The site on this HAD domain-containing protein from Xanthocytophaga posed a mixed chemical problem. Hydrophobic side chains on a loop lay near a cluster of aspartates and several basic residues, so a binder had to cover nonpolar surface without leaving charged groups buried and unpaired.

Target sequence: MINKPENTSVRPWHILLDIDGVFITTPIWKPDMLHEDGYSDFCQDCVQNFNELVQQIDARIIVTSSRRYTKTKEELALIFQNRGIFTPIGALLPIYENVNNRKEELTLFILQNMYEKYLIIDDDLSLHELEPAIKQNCIITTYSKGFNKEALVAAQLLISG

The starting design was a 63-residue minibinder with two helices: MPDFNPENPTAAEMAEQFIANVERFLREHAATPEQRRRFMNRKADMFVDDLEEILRRLREEQQ

Here is the predicted structure of the unmutated complex.
Amino acid sequence: MINKPENTSVRPWHILLDIDGVFITTPIWKPDMLHEDGYSDFCQDCVQNFNELVQQIDARIIVTSSRRYTKTKEELALIFQNRGIFTPIGALLPIYENVNNRKEELTLFILQNMYEKYLIIDDDLSLHELEPAIKQNCIITTYSKGFNKEALVAAQLLISG
Amino acid sequence: MPDFNPENPTAAEMAEQFIANVERFLREHAATPEQRRRFMNRKADMFVDDLEEILRRLREEQQ
Repeated sequence: MINKPENTSVRPWHILLDIDGVFITTPIWKPDMLHEDGYSDFCQDCVQNFNELVQQIDARIIVTSSRRYTKTKEELALIFQNRGIFTPIGALLPIYENVNNRKEELTLFILQNMYEKYLIIDDDLSLHELEPAIKQNCIITTYSKGFNKEALVAAQLLISG
Repeated sequence: MPDFNPENPTAAEMAEQFIANVERFLREHAATPEQRRRFMNRKADMFVDDLEEILRRLREEQQ
């Protein structure tokens, strides 16, 4: 165990993961496609791309979606599993009282946790204003495209380097 | 399907669905009025884009 090669890490990647604009790309005007469990379905291409990414690493999901305000970690885990995502959810992003946007939420969380390896996947435009040291770990998606092949390639480059 | 055809909706049907979907998103993404306001502020550009598409189609479909 402690004699691993120097390029092998024993710490997982922590993926700070949004849902809307990542897996759910349906225009607002269009009715939801519902999965058989009654919750919104995910874009299958985005799910496949995400699963391709996490096959390359030991990953834990940190759910950052505002859907965490109305669902528990266990409910979100079941929602993910029903749609083919079996990467474990290690945590939900805390609910901060005095933040104004996603940039502030993620900055506080990263500074509080000091993860060695993390990745942010999110469509929020405030993330373009992240401090450079944090932004270099961020894949900012376009809402209508989600975690598409372009986002997957960017994420793969990030975890390789 | 009593209110619209999701495969080929009219612009009026799109507008009604947009309002219903915004209400659903607010229920799904917020437990408090403050959380509702924050969600709307974060997604404002997305809501505007969809609304502009609906308005364009309404003008195209006018008698």

All structures and binding effects here came from model predictions, and none is an experimental finding. Each step mutated the parent, the best design up to that point, and was judged against it.

## Step 1: His29 to Arg

The binder's His29, in the first helix, hydrogen-bonded to the target's Asp20, Ser66 and Arg67 and packed against the latter two. With Arg there, predicted binding was reduced, and the parent stayed. The variant could not be placed reliably, but a long cation would plausibly fit poorly beside the target's Arg67.

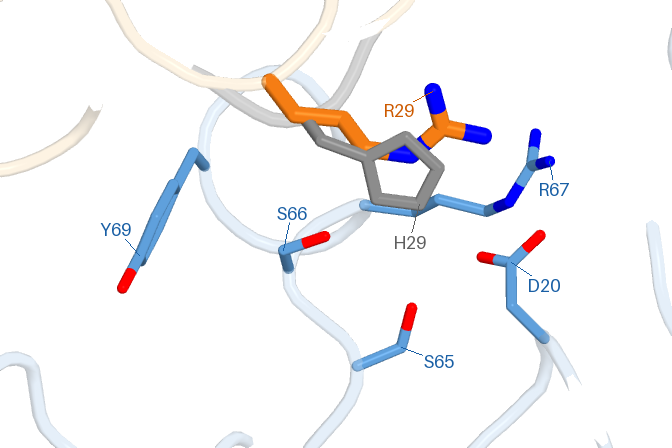
His29 to Arg near the target's Asp20, Ser66 and Arg67, with the old side chain gray, the new one orange and target residues blue. Throughout, dashed lines are the polar contacts of just the one model drawn; the text follows the consensus of the predictions, so the two can differ.

## Step 2: Arg42 to Pro

Arg42, in the binder's second helix, sat close to the like charge of the target's Arg102. The Pro variant was predicted to bind more weakly and was dropped. Its pose was uncertain. Proline lacks a backbone NH and may have disrupted the helix.

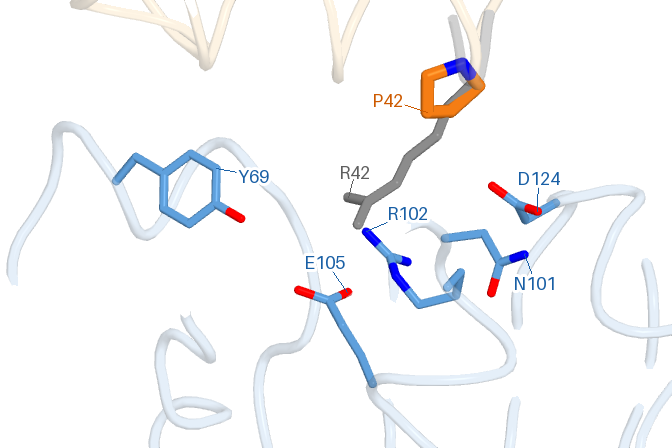
Arg42 to Pro, overlaid on the parent's pose, near the target's Arg102, Glu105 and Asp124.

## Step 3: Met46 to Tyr

The binder's Met46, in the second helix, packed against the target's Ile28 and Tyr143. Tyr left predicted binding essentially unchanged, so Met remained. The ring touched the same residues, suggesting that either side chain could cover this patch. Elsewhere, the binder's Arg38 and Lys43 lost polar contacts with the target's Tyr96 and Asp123.

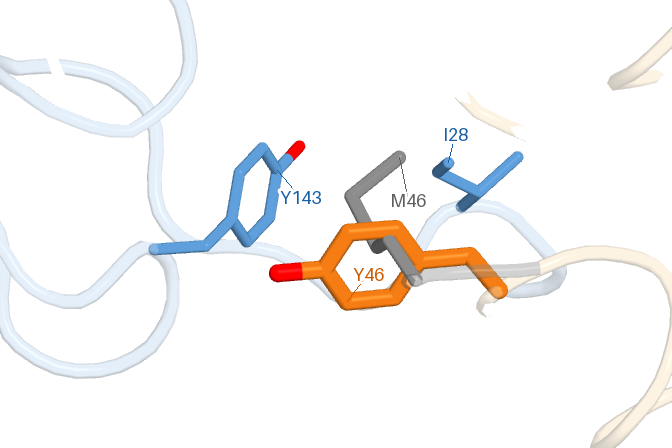
Met46 to Tyr beside the target's Ile28 and Tyr143.

## Step 4: Arg42 to Ile

The binder's Arg42, near the target's Arg102, was next replaced with Ile. Predicted binding was about the same, and the parent was kept. No dependable pose emerged, but the result suggested that proline's cost had come from its backbone more than from the lost charge.

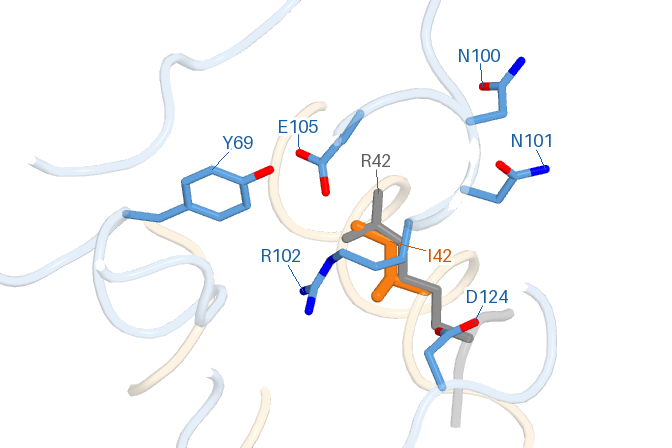
Arg42 to Ile near the target's Tyr69, Arg102, Glu105 and Asp124.

## Step 5: Ala30 to Leu

Ala30, in the loop between the binder's helices, only grazed the target's Tyr69 and Thr70. Leu reduced predicted binding and was not kept. The binding mode was unresolved, though the turn may have had little room for a larger side chain.

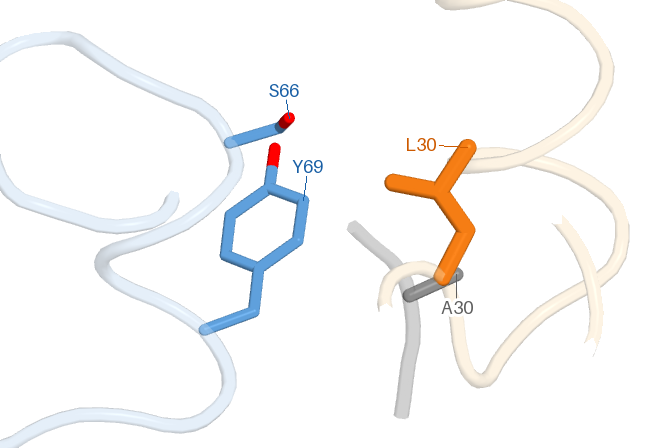
Ala30 to Leu near the target's Ser66 and Tyr69.

## Step 6: Ala30 to Pro

The same binder alanine, at the edge of the target's Tyr69 and Thr70, became Pro. This variant was also predicted to bind more weakly, so Ala stayed. Again there was no trustworthy pose. Proline's ring may have crowded or strained the turn next to the binder's His29.

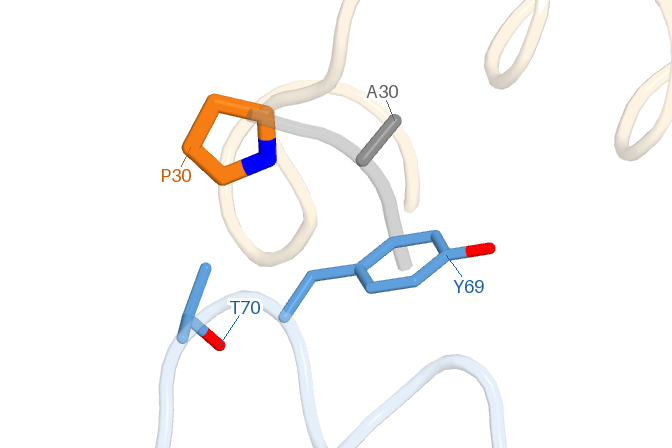
Ala30 to Pro near the target's Tyr69 and Thr70.

## Step 7: Gln35 to Ile and Arg38 to Glu

In the binder's second helix, Gln35 packed against the target's Tyr69, and Arg38 hydrogen-bonded to the backbone of the target's Tyr96. Together the mutations reduced predicted binding, and both were discarded. The pose was unreliable and neither could be blamed alone, although Glu might have been repelled by the target's Glu105.

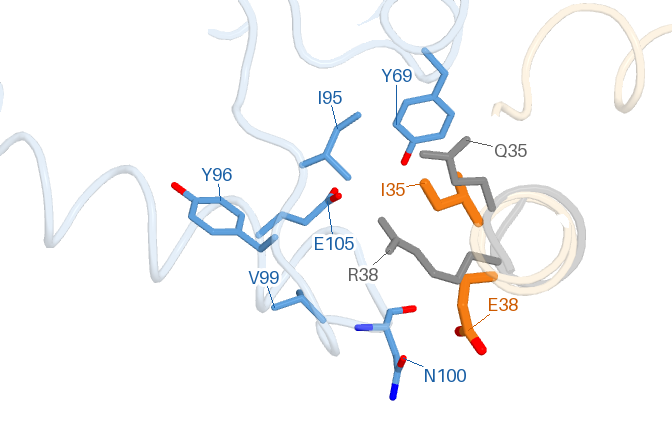
Gln35 to Ile and Arg38 to Glu near the target's Tyr69, Tyr96 and Glu105.

## Step 8: Phe4 to Val

Phe4, in the binder's N-terminal loop, brushed the target's Pro31. Val made no real difference to predicted binding and was not adopted. Its contacts could not be assigned with confidence, but the ring had probably contributed little in this parent.

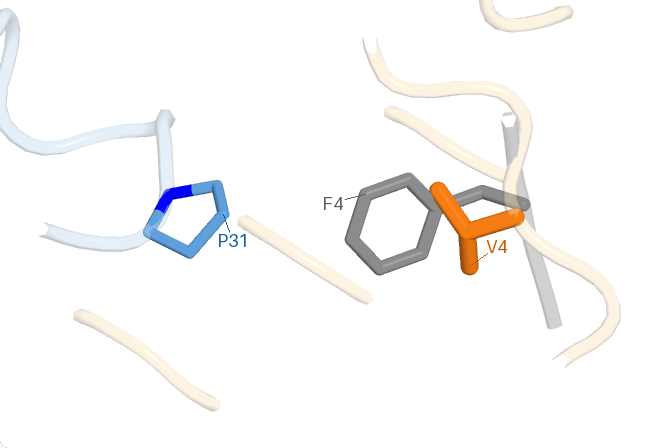
Phe4 to Val beside the target's Pro31.

## Step 9: Pro6 to Trp

Pro6, in the same binder loop, had no consistent contact with the target. With Trp, predicted binding was effectively unchanged, and the parent stood. The indole packed against the target's Trp29, Lys30 and Pro31, but ordering a flexible tail may have cost as much as those contacts returned.

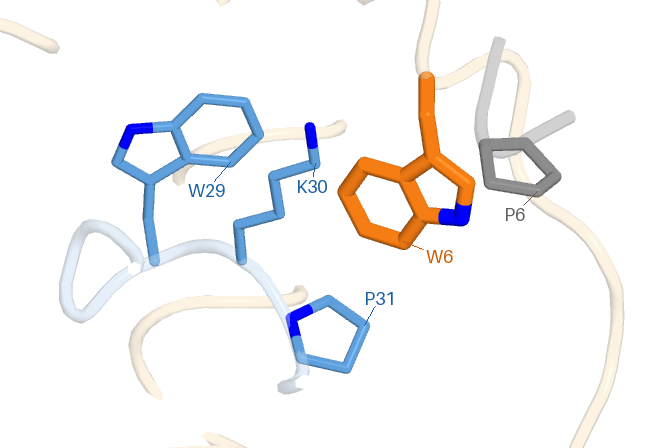
Pro6 to Trp beside the target's Trp29, Lys30 and Pro31.

## Step 10: Phe25 to Leu

The binder's Phe25, in the first helix, packed against the target's Ile28. Leu greatly improved predicted binding, and this variant became the parent. Leu still touched Ile28, while the binder's Asn21 lost its packing there and Lys43 lost its salt bridge to the target's Asp123. The contacts did not explain the gain, but the smaller side chain may have let the helix seat more comfortably.

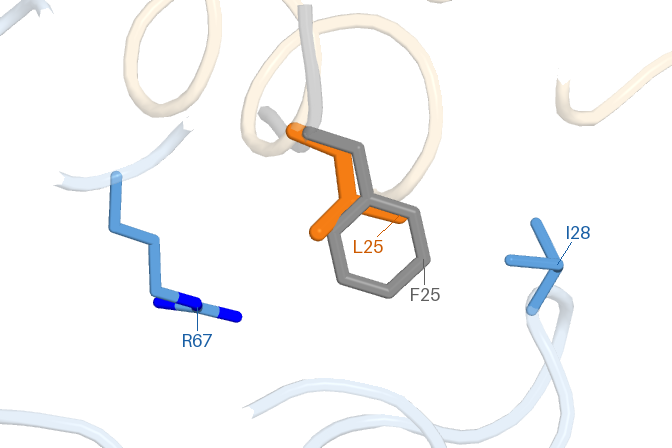
Phe25 to Leu near the target's Ile28 and Arg67.

## Step 11: Gln17 to Val and Glu28 to Asp

In the binder's first helix, Gln17 packed against the target's Trp29 and Pro31. The binder's Glu28 now packed against and hydrogen-bonded to the target's Tyr39, paired with Arg67 and Lys71, and bonded through its backbone to Thr70. The double mutant was predicted to bind more tightly and became the parent.

Val17 added packing against the target's Lys30, while Asp28 kept only the Arg67 and Thr70 contacts. The binder's Phe4, Asn21 and Arg24 gained packing, though some contacts with the target's Trp29 were lost. Val may have suited the nonpolar loop surface, but the credit could not be divided.

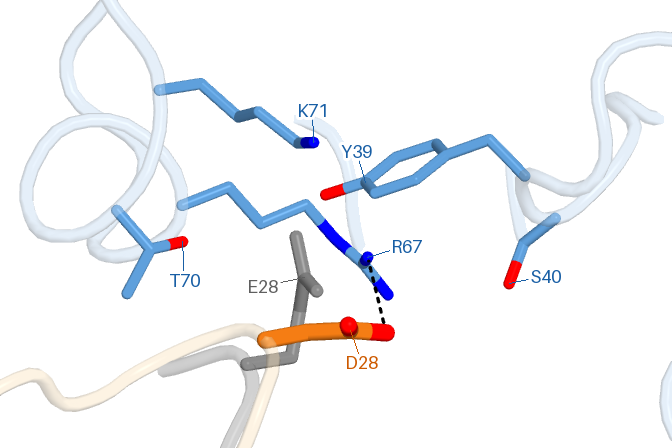
Glu28 to Asp near the target's Tyr39, Arg67, Thr70 and Lys71.

## Step 12: His29 to Tyr

The binder's His29 still bonded to the target's Asp20, Ser66 and Arg67. Tyr sharply reduced predicted binding and was rejected. It kept contact only with Arg67, and the binder's Asn21 and Leu25 stopped packing against the target's Ile28. The larger ring probably could not fit the polar pocket and displaced the helix.

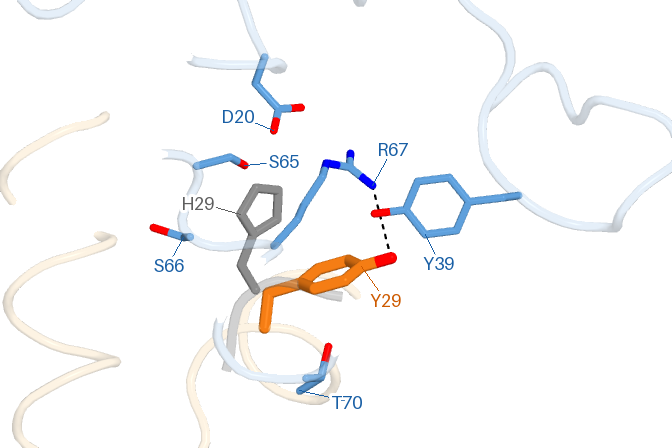
His29 to Tyr near the target's Asp20, Ser66 and Arg67.

## Step 13: Asp50 to Ala

Asp50, in the binder's second helix, packed against the target's Pro27, Ile28 and Trp29 and hydrogen-bonded to the Ile28 backbone. Predicted binding was improved with Ala, which was carried forward. Ala touched only Ile28, and the binder's Leu25 eased away from that residue. Removing a carboxylate from hydrophobic surroundings likely saved more in desolvation than the hydrogen bond had been worth.

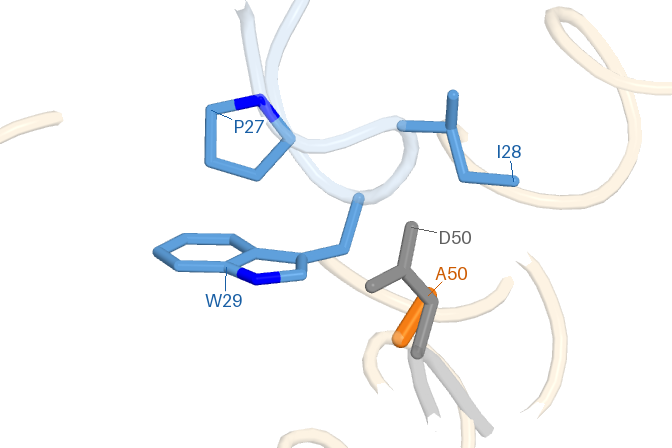
Asp50 to Ala beside the target's Pro27, Ile28 and Trp29.

## Step 14: Val17 to Thr and His29 to Tyr

The binder's Val17 lay against the target's Trp29, Lys30 and Pro31, and its His29 bridged the target's Asp20, Ser66 and Arg67. The double mutant was predicted to bind far more weakly, and the parent was retained. Thr kept Val's contacts, whereas Tyr again lost Asp20 and Ser66, and the binder's Asp28 lost its salt bridge. Given step 12, Tyr was probably enough to explain the drop.

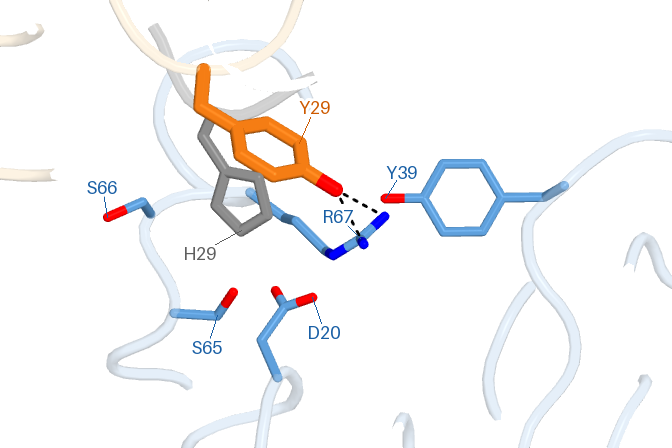
His29 to Tyr near the target's Asp20, Tyr39, Ser66 and Arg67.

## Step 15: Leu25 to Phe and Glu53 to Asp

The binder's Leu25 by now only skimmed the target's Asp20, Ile28 and Arg67, while Glu53, in its second helix, packed against the target's Trp29. Predicted binding fell steeply, so neither mutation was kept. Phe packed against Ile28 again, and Asp added a hydrogen bond to Trp29. Step 10 pointed to Phe's bulk as the likelier cause, but Asp53 was never tested alone.

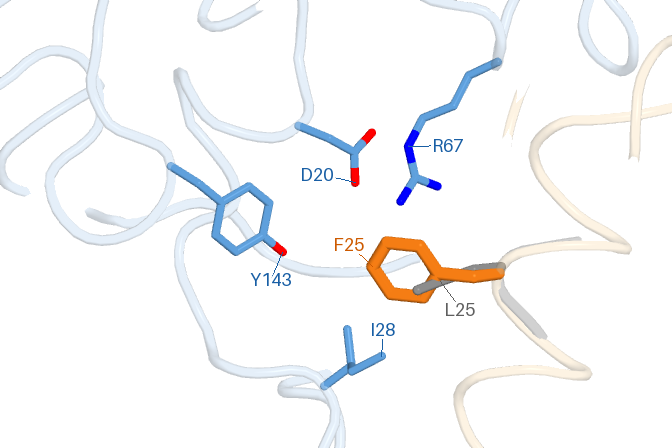
Leu25 to Phe near the target's Asp20, Ile28, Arg67 and Tyr143.

## Step 16: Met46 to Ile

The binder's Met46 still rested on the target's Ile28 and Tyr143. Swapping in Ile left predicted binding about level, and Met stayed. Like Tyr earlier, Ile reached both residues, so this position seemed to accept varied hydrophobic shapes.

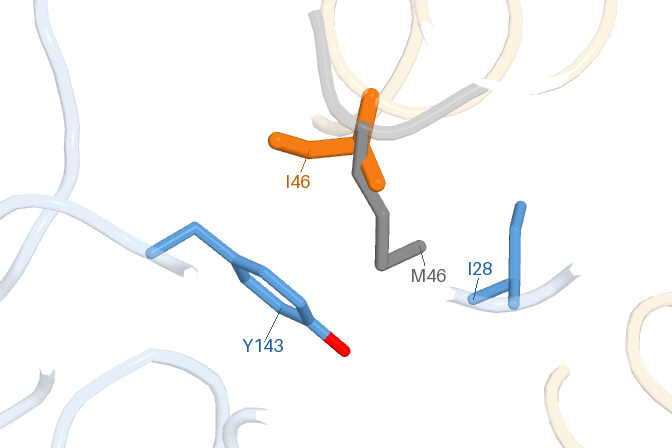
Met46 to Ile beside the target's Ile28 and Tyr143.

## Step 17: Gln35 to Trp

The binder's Gln35 packed against the target's Tyr69. Trp caused a large reduction in predicted binding and was discarded. It reached the target's Ile95 as well as Tyr69, but the binder's His29 lost its hydrogen bond to the target's Asp20. The indole may have levered this end of the binder out of position.

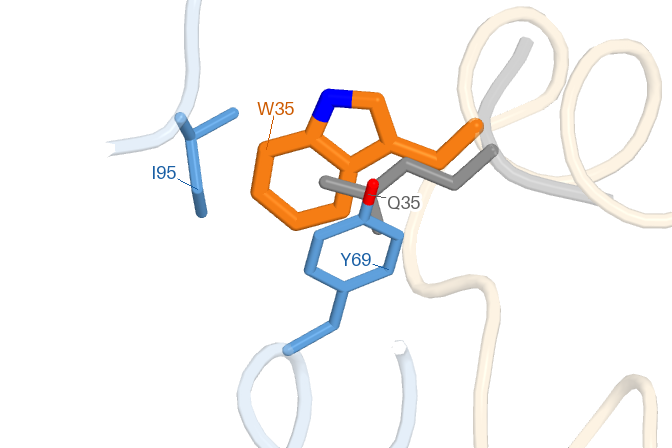
Gln35 to Trp beside the target's Tyr69 and Ile95.

## Step 18: Phe18 to Ile and Ala30 to Phe

Phe18, in the binder's first helix, packed against the target's Ile28, and its Ala30 lightly touched the target's Thr70. The pair was predicted to bind much more weakly and was not carried forward. Ile18 touched the target's Ile28 and Trp29, Phe30 still only grazed Thr70, and the binder's Ile54 lost contact with Trp29. These shifts did not clearly explain the loss, and either mutation could have contributed.

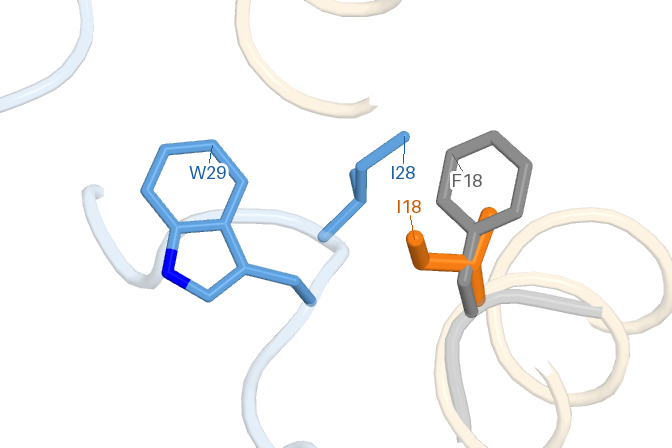
Phe18 to Ile beside the target's Ile28 and Trp29.

## Step 19: His29 to Phe

The binder's His29, hydrogen-bonded to the target's Asp20, Ser66 and Arg67, became Phe. Predicted binding was greatly reduced, and His stayed. Phe packed against Ser66 and Arg67 but made no hydrogen bonds, and the binder's Arg24 and Asp28 lost polar contacts with the target's Ser40 and Arg67. Taken with Arg and Tyr, this suggested that the pocket needed both the compactness and the ring nitrogens of histidine.

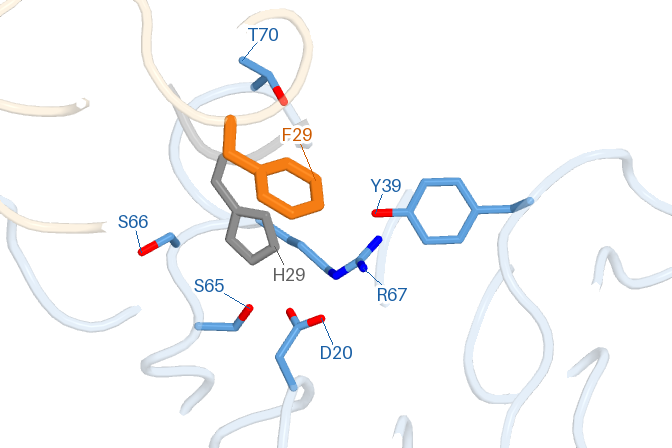
His29 to Phe near the target's Asp20, Ser66 and Arg67.

## What the predictions favored

The best design came from step 13 and carried Gln17 to Val, Phe25 to Leu, Glu28 to Asp and Asp50 to Ala. It was predicted to bind far more tightly than the starting design, with a confidently modelled interface.

Final sequence: MPDFNPENPTAAEMAEVFIANVERLLRDHAATPEQRRRFMNRKADMFVDALEEILRRLREEQQ

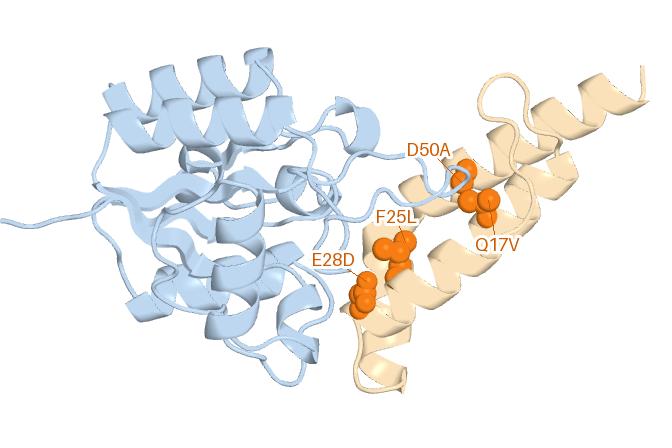
The final complex, with the target pale blue, the binder pale orange and side chains that differ from the start as orange spheres.

The predictions favored largely nonpolar cover for the target's Ile28 to Pro31 loop, supplied by the binder's Phe4, Met14, Val17, Phe18, Met46, Phe47, Ala50 and Ile54, with Asn21 bonding to the loop's backbone. Position 25 did better with Leu than Phe, position 50 did better with Ala than Asp, and position 46 accepted Met, Ile or Tyr.

On the polar side, the predictions favored His at binder position 29, bonded to the target's Asp20, Ser66 and Arg67. The binder's Arg24 and Asp28 paired with the target's Asp32 and Arg67, respectively. In the final model, the binder's Arg38 met the target's Glu105, and its Arg42 and Lys43 met the cluster of Asp18, Asp122, Asp123 and Asp124, although Ile at 42 had been neutral in the starting design.

The predictions argued against replacing the binder's His29 or Ala30, placing proline at 42 or adding bulk at 35. Extra contacts alone did not improve predicted binding, and every accepted mutation made a side chain smaller.